# Editing a minibinder against a phage tail terminator protein

The target is a phage tail terminator family protein from Paenibacillaceae.

Target sequence: MSQEVSFNSVRYAVQNALDDAFPDIPITGEEIPQGLEAPYFYVRLVEPGHKQELGRRFGRRHPFVIRYFAVNRENDAMYTMADSLTAALARITVGGRPCAGLDMRFKIENEVLYFWVTYALKVWEQRPSDSAMETLEQHGGIKDES

Starting minibinder sequence: NYIEKAAEDYTELMIIYIEEIIKLLKVIANAPSPDSYEARQARAQIAVIIEVMKDTYPDFQEYVANELAAEAAEEGEEEEEQ

The predicted pose of the binder on its target:
């Protein structure tokens, strides 16, 4: 079964995984709104890869950085969150299919938790002309109108 | 538009997952102890990767065996044809 996927499909899958695990923590992926108070996550897709491999097949890699702005900034609380993020992002669903988290790591810097995870997909480019040819054939052969 | 096709080219994706498992096994081997944070996290991640591979690729065990055999032959520059 084939399902259409985009870079946004993966972004939304990560956000959904975070919402499911942390329903009370807001997520932003755009510029941080003024007045946003901790706690919150800031999620970015950073330098995604889209590499042609063979014919119309492409390898896509989706590296994410999740920044967690905590109310409780003690190290024990930050490591607890790192454990929770590892569990929440180890497996996500993209287009109805499971993806395992790769290259997971984190650091605590300036009282912010930075968490990295990458998801890999293989995608194939669709050709619009194939659809156009099907439409043409289904009309019983386009006859000369004139 | 781009389509993800179920199970149509899982060879390269399986290699990516196997390479990640190998990296995590090295993390465990280099950890201060089997109960260290690094070792526990690496084992948990390996378990999840294996579950994803089983859920996505029903012939997982045969696929892994074929990939290990292909890796052993890699020094001769692989050219696998369909």
């Amino acid at each position: 079964m084939s399902q259409e996927v985009s870079f946004n499909s993966v972004r939304y899958a990560v956000q959904n995984a975070l919402d499911d695990a942390f329903p009370d923590i807001p997520i932003t992926g755009e510029e941080i709104p003024q007045g946003l108070e901790a706690p919150y996550f800031y999620v970015r897709l950073v330098e995604p890869g889209h590499k042609q491999e063979l014919g119309r097949r492409f390898g896509r890699r989706h590296p994410f950085v999740i920044r967690y702005f905590a109310v409780n900034r003690e190290n024990d609380a930050m490591y607890t969150m790192a454990d929770s993020l590892t569990a929440a992002l180890a497996r996500i669903t993209v287009g109805g299919r499971p993806c395992a988290g790769l290259d997971m790591r984190f650091k605590i810097e300036n009282e912010v938790l930075y968490f990295w995870v990458t998801y890999a997909l293989k995608v194939w480019e669709q050709r619009p002309s194939d659809s156009a040819m099907e439409t043409l054939e289904q009309h019983g052969g386009i006859k000369d109108e004139s | 538009n781009y389509i993800e096709k179920a199970a149509e080219d899982y060879t390269e994706l399986m290699i990516i997952y196997i390479e990640e498992i190998i990296k995590l096994l090295k993390v465990i081997a280099n950890a201060p102890s089997p109960d260290s944070y690094e070792a526990r996290q690496a084992r948990a991640q390996i378990a999840v990767i294996i579950e994803v591979m089983k859920d996505t690729y029903p012939d997982f065990q045969e696929y892994v065996a074929n990939e290990l055999a292909a890796e052993a032959a890699e020094e001769g520059e692989e050219e696998e044809e369909q």

Every structure here is a computed model of binder and target together, and every outcome is a prediction from such models, not a measurement.

## Binder helix 1 and the surrounding contacts

Trial 1. What happens when the starting binder, the first reference, receives Y10→F, E51→S and A69→P? E51 only grazes target R91, while Y10 and A69 make no steady contact with the target.

Result: The variant is superior by the score and becomes the reference, with all three edits carried forward. None of the new residues holds a steady target contact, and binder Q41 stops resting on target T86. The contacts do not explain the gain, and no single edit can be credited.

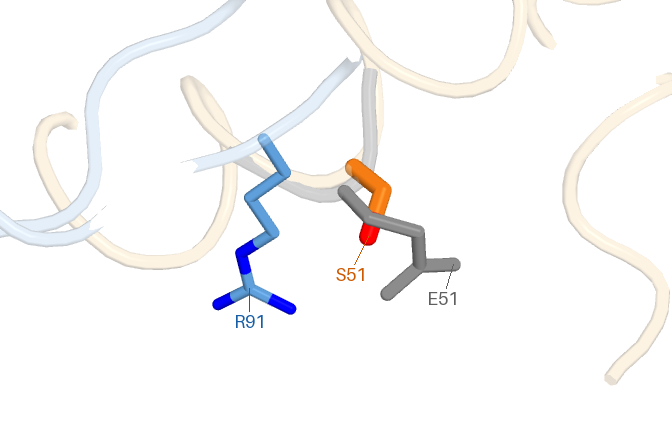
E51→S beside target R91, with the old side chain gray, the new one orange and target residues blue, as in all the close-ups. These views use one predicted model apiece and draw its polar contacts as dashes; a bond that most other predictions lack is treated as absent in the text.

Trial 2. How does the binder respond to L13→E? This helix 1 leucine lies against target A120, in a strand.

Result: By the score, the variant is far superior, so E13 joins the reference. The glutamate forms a salt bridge with target R97 and a hydrogen bond to the backbone of target K122. The pose shifts, bringing binder E12 against target R60 and binder I49 against target L102. A carboxylate probably suits this spot because it can pair with both a positive charge and a backbone donor, which leucine cannot do.

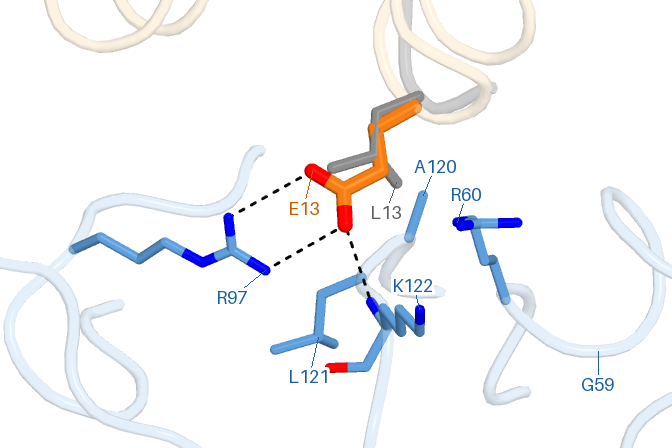
L13→E among target R60, R97, A120 and K122.

Trial 3. What do E13→Q, I16→V and D55→I do together? E13 bonds to target R97 and the K122 backbone, and I16 touches target R60, R61 and A120. On helix 2, D55 makes a salt bridge with target R91.

Result: This combination is far inferior by the score, and the reference stays. The model cannot place the binder with confidence, so there are no new contacts to read. Removing two acidic partners of target arginines is a plausible cause, though the edits cannot be separated.

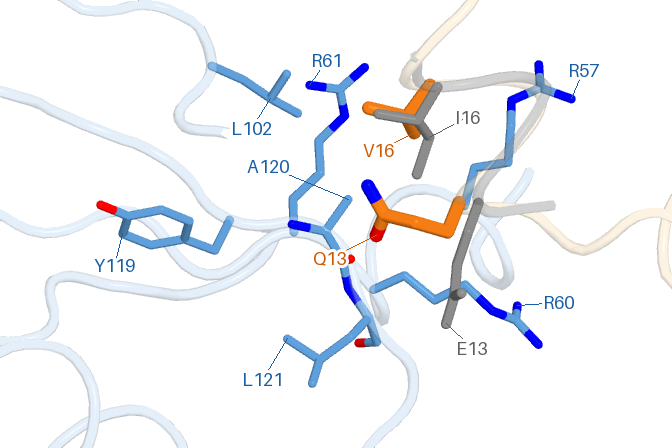
E13→Q and I16→V, overlaid on the reference pose, near target R60, R61, L102 and A120.

Trial 4. What follows from I15→V, Y17→E and E19→D, all on helix 1? I15 has no steady target partner, and E19 pairs with target R61. Y17 rests on target A100 and L102 and hydrogen-bonds to the A100 backbone.

Result: No reliable pose emerges, and the variant is far inferior by the score. The edits are dropped. Replacing an aromatic ring with a charge beside nonpolar target residues may be costly, and the shorter aspartate may struggle to reach R61, but neither explanation is tested alone.

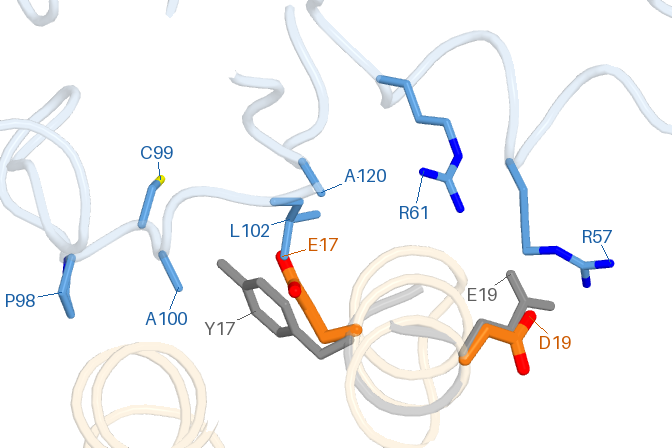
Y17→E and E19→D, overlaid on the reference pose, near target R61, A100 and L102.

Trial 5. How does the interface take the nonpolar edits E13→I, Y17→I and V48→F? E13 engages target R97 and K122, Y17 covers target A100 and L102, and V48 on helix 2 sits against target A90.

Result: The score marks the variant as far inferior, and it is set aside, again without a trustworthy pose. Isoleucine can make none of the side-chain hydrogen bonds of E13 or Y17, and phenylalanine needs more room than valine. Any of these changes could contribute.

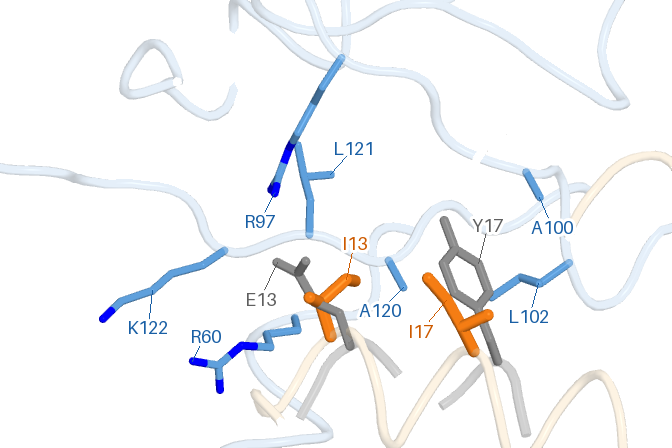
Y17→I and E13→I, overlaid on the reference pose, near target R97, A100, L102 and K122.

Trial 6. What is the effect of E20→M? This helix 1 glutamate lies against target L102 and hydrogen-bonds to the backbone of D103, both in a target loop.

Result: The single edit is far inferior by the score and is not kept. Methionine touches L102 and D103 but loses the hydrogen bond. The pose moves, separating binder E12 from target R60 and binder I49 from target A100. The backbone bond probably helps hold helix 1 in register, and nonpolar contact seems a poor substitute.

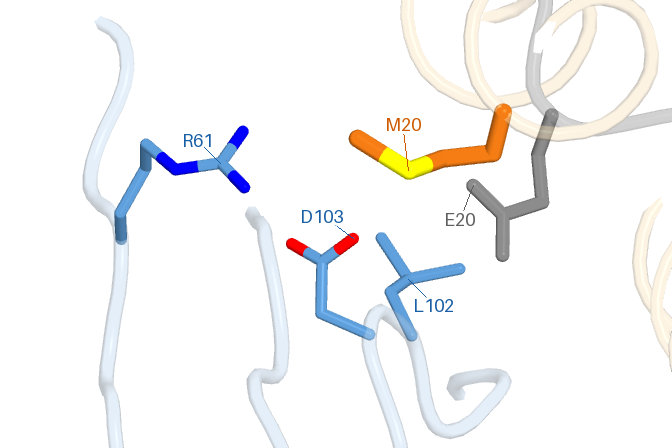
E20→M beside target R61, L102 and D103.

## Binder helix 2 and its neighbours

Trial 7. What changes with D59→L? The aspartate, on helix 2, has no steady contact with the target.

Result: The leucine variant is superior by the score and takes over as the reference. L59 settles against target R97 and W124. As the pose shifts, binder Y2 gains contact with target E125, Q126 and R127. Meanwhile, binder I16 and E19 lose target R61, and binder I49 loses target L102. Leucine likely helps by covering the tryptophan ring and the nonpolar stem of the arginine, although the wider rearrangement may also matter.

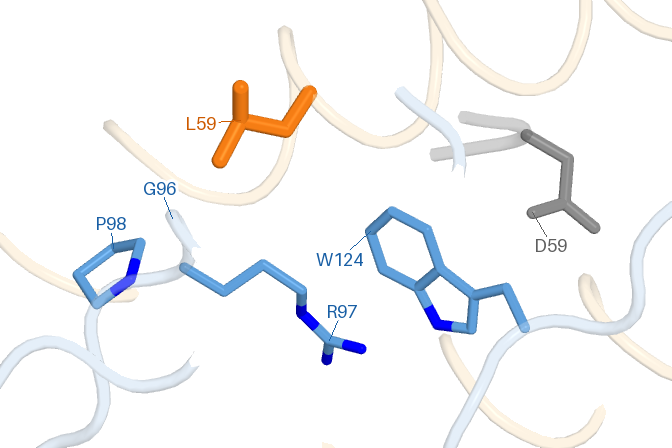
D59→L, with the earlier binder overlaid on the new pose, near target R97, P98 and W124.

Trial 8. How do I16→V, D55→S and Y63→R fare together? I16 touches target A120, and D55 forms a salt bridge with target R91. Y63 lies on target W124 and E125 and hydrogen-bonds to the E125 backbone.

Result: Inferior by the score, this variant leaves the reference in place. V16 still reaches A120, but S55 only brushes R91 and P98, and R63 finds no steady partner. The pose changes, and binder Y2 loses its hold on target E125 through R127. The missing salt bridge and aromatic contact look more important than the trim at position 16, though that is an inference.

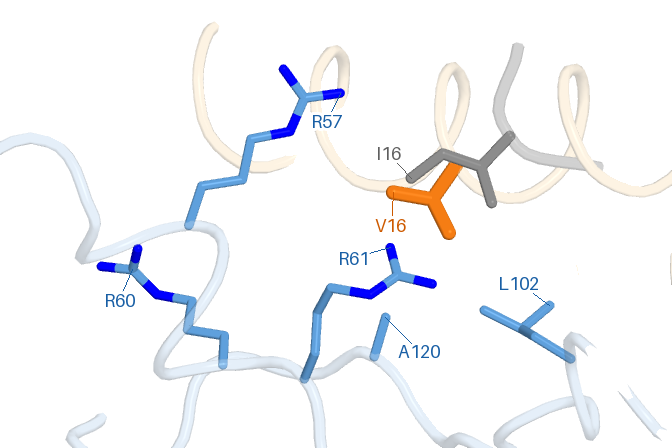
I16→V among target R60, R61, L102 and A120.

Trial 9. What does Q41→M do? In the reference, this helix 2 glutamine hydrogen-bonds to T86 on a target helix.

Result: The two designs are about level by the score, so Q41 stays. Methionine leans on T86, and binder Y37 picks up contact with target F106. The added packing may offset the lost hydrogen bond, or that bond may contribute little.

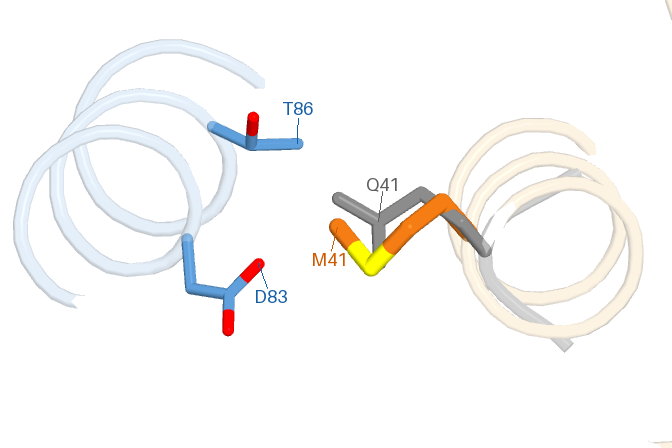
Q41→M beside target D83 and T86.

Trial 10. What comes of A70→L? This alanine, on helix 3, has no steady target partner.

Result: The score is essentially unchanged, and the edit is not adopted. Leucine makes no steady contact either, which probably explains the indifference. Elsewhere, binder Q41 gains a hydrogen bond to target D83, binder K5 approaches the like-charged target K122, and binder N66 loses its backbone hydrogen bond to target R127.

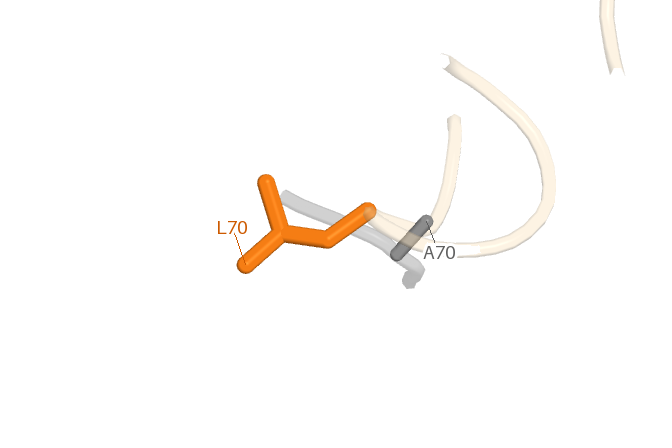
A70→L, with no target residue near enough to be drawn.

Trial 11. What happens to helix 2 with V48→F, T56→Q and L59→I? V48 sits against target A90 and R91, T56 against target W124, and L59 against target R97 and W124.

Result: The reference stands, as the variant is far inferior by the score. F48 meets target A87 and A90, Q56 moves to target P98, and I59 has no steady contact. In the shifted pose, binder A6 also leaves W124. Binder Y2 stops packing on target Q126 and R127, although the binder's first two residues gain backbone bonds to target Q126 and V5. Disrupted packing around W124 is a likely cause, whether it starts with the bulky F48 or with the edits nearer the tryptophan.

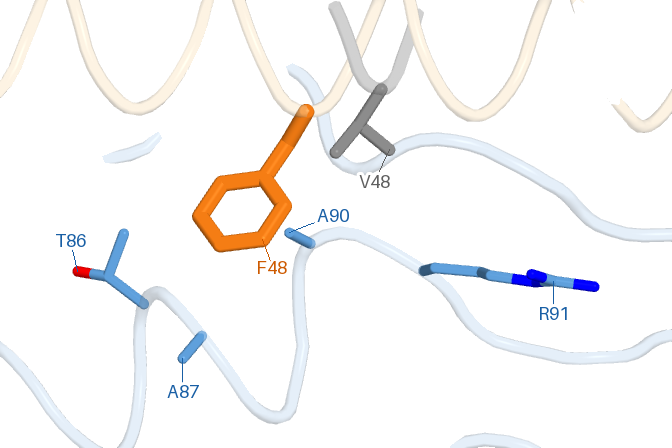
V48→F beside target T86, A87, A90 and R91.

Trial 12. How does Q45→K compare? The glutamine, on helix 2, rests on M104 in a target loop.

Result: It is neither superior nor inferior by the score, and Q45 is retained. Lysine touches M104 too, while binder N66 loses its backbone bond to target R127. Both side chains have a nonpolar stem, which may be all this contact needs.

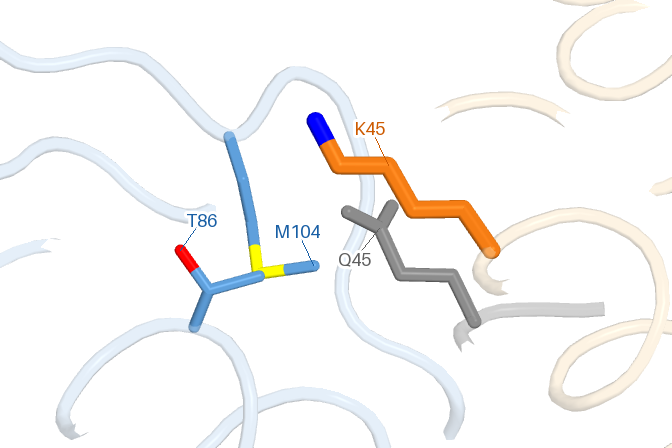
Q45→K near target T86 and M104.

## The rim around target K122 to R127

Trial 13. What does the charge reversal K5→E bring? The lysine, early in helix 1, makes only glancing contact with target E125.

Result: The variant is on a par with the reference by the score and is not carried forward. E5 sits near the like-charged E125 with no evident penalty, perhaps because water screens charges at the edge of the interface.

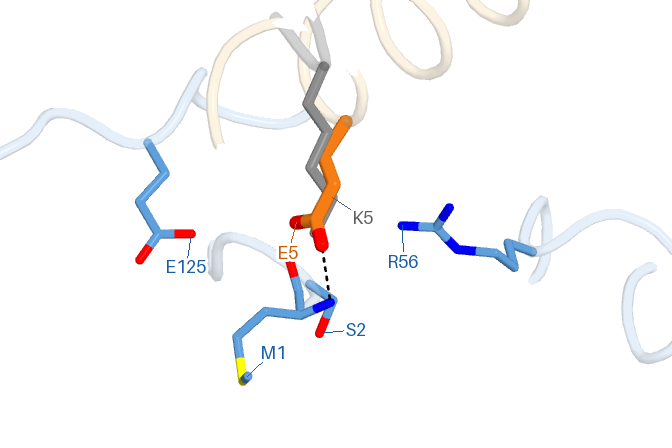
K5→E near target M1, S2, R56 and E125.

Trial 14. What is the effect of E67→M? This glutamate, late in helix 2, forms a salt bridge with target R127 and a hydrogen bond to its backbone.

Result: Little separates the designs by the score, so E67 remains. M67 lies along target Q126 and R127 and has a backbone hydrogen bond to R127. These contacts may make up for the lost salt bridge.

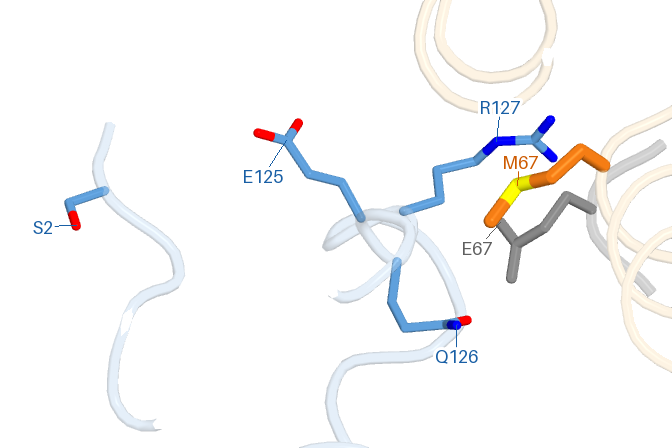
E67→M beside target E125, Q126 and R127.

Trial 15. What happens when D9→E lengthens an acidic side chain on helix 1? D9 touches target K122 and forms a salt bridge with it.

Result: By the score it is roughly a tie, and the reference keeps D9. Glutamate preserves the K122 contacts and adds a salt bridge to target R60. That addition may count for little because binder E12 already pairs with R60.

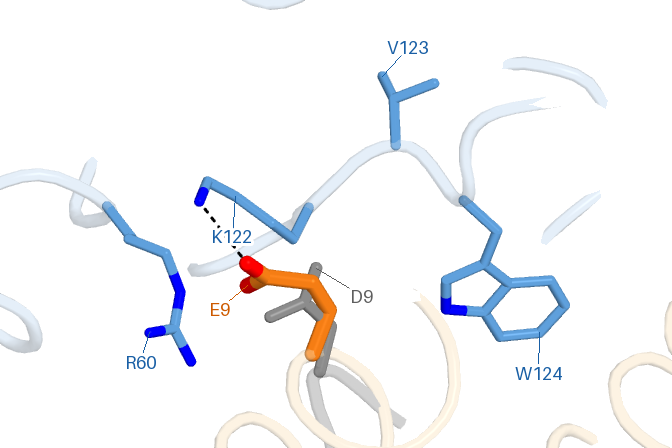
D9→E among target R60, K122 and W124.

Trial 16. How does the binder respond to P69→R? In the reference, this helix 3 proline rests against target R127.

Result: The outcome is about even by the score, and P69 stays. R69 has no steady target contact, but binder A70 now touches R127 and binder E74 forms a salt bridge with it. Binder Y2 loses target Q126, and binder N66 loses its backbone bond to R127. This target loop appears to accept several sets of partners.

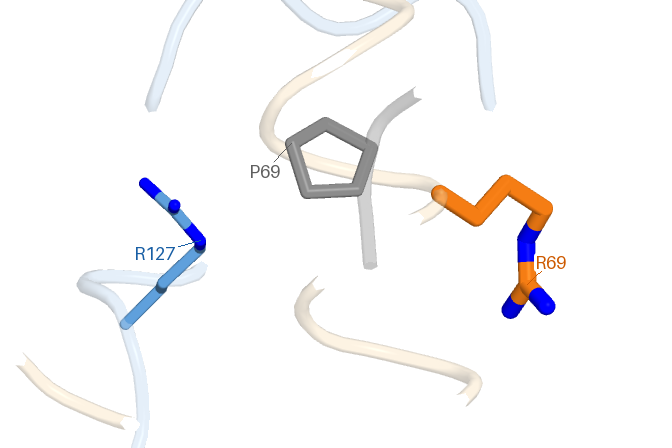
P69→R beside target R127.

## The complex as a whole

The best design overall comes from trial 7 and carries Y10→F, L13→E, E51→S, D59→L and A69→P. It is far superior to the start by the score, and its interface is predicted with confidence.

Final minibinder sequence: NYIEKAAEDFTEEMIIYIEEIIKLLKVIANAPSPDSYEARQARAQIAVIISVMKDTYPLFQEYVANELPAEAAEEGEEEEEQ

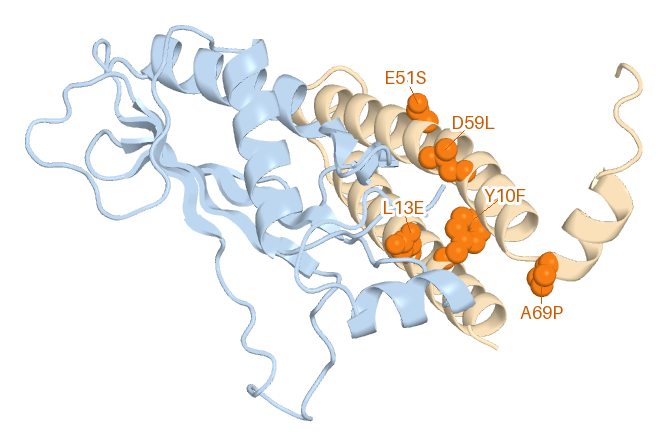
The whole final complex, with the target pale blue, the binder pale orange and the side chains that differ from the start as orange spheres.

## What this target wants from a binder

On binder helix 1, the predictions favor glutamate at position 13, facing target R97, and at position 20, bonding to the target D103 backbone. On helix 2, they favor leucine at 59, against target R97 and W124. Single edits support each of these choices.

Grouped edits give weaker support for keeping binder Y17 over target A100 and L102, a compact V48 at target A90, an acidic D55 at target R91, and T56 and Y63 around target W124. Binder positions 5, 9, 41, 45, 67, 69 and 70 each tolerate the substitution tried, without a clear predicted gain.

The predictions argue against trading the polar bonds of binder E13 or E20 for nonpolar bulk and, less firmly, against disturbing the packing around target W124. They favor a binder that pairs acidic side chains with the target's arginines and exposed backbone, and reserves its nonpolar surface for the patches around target A100 and W124.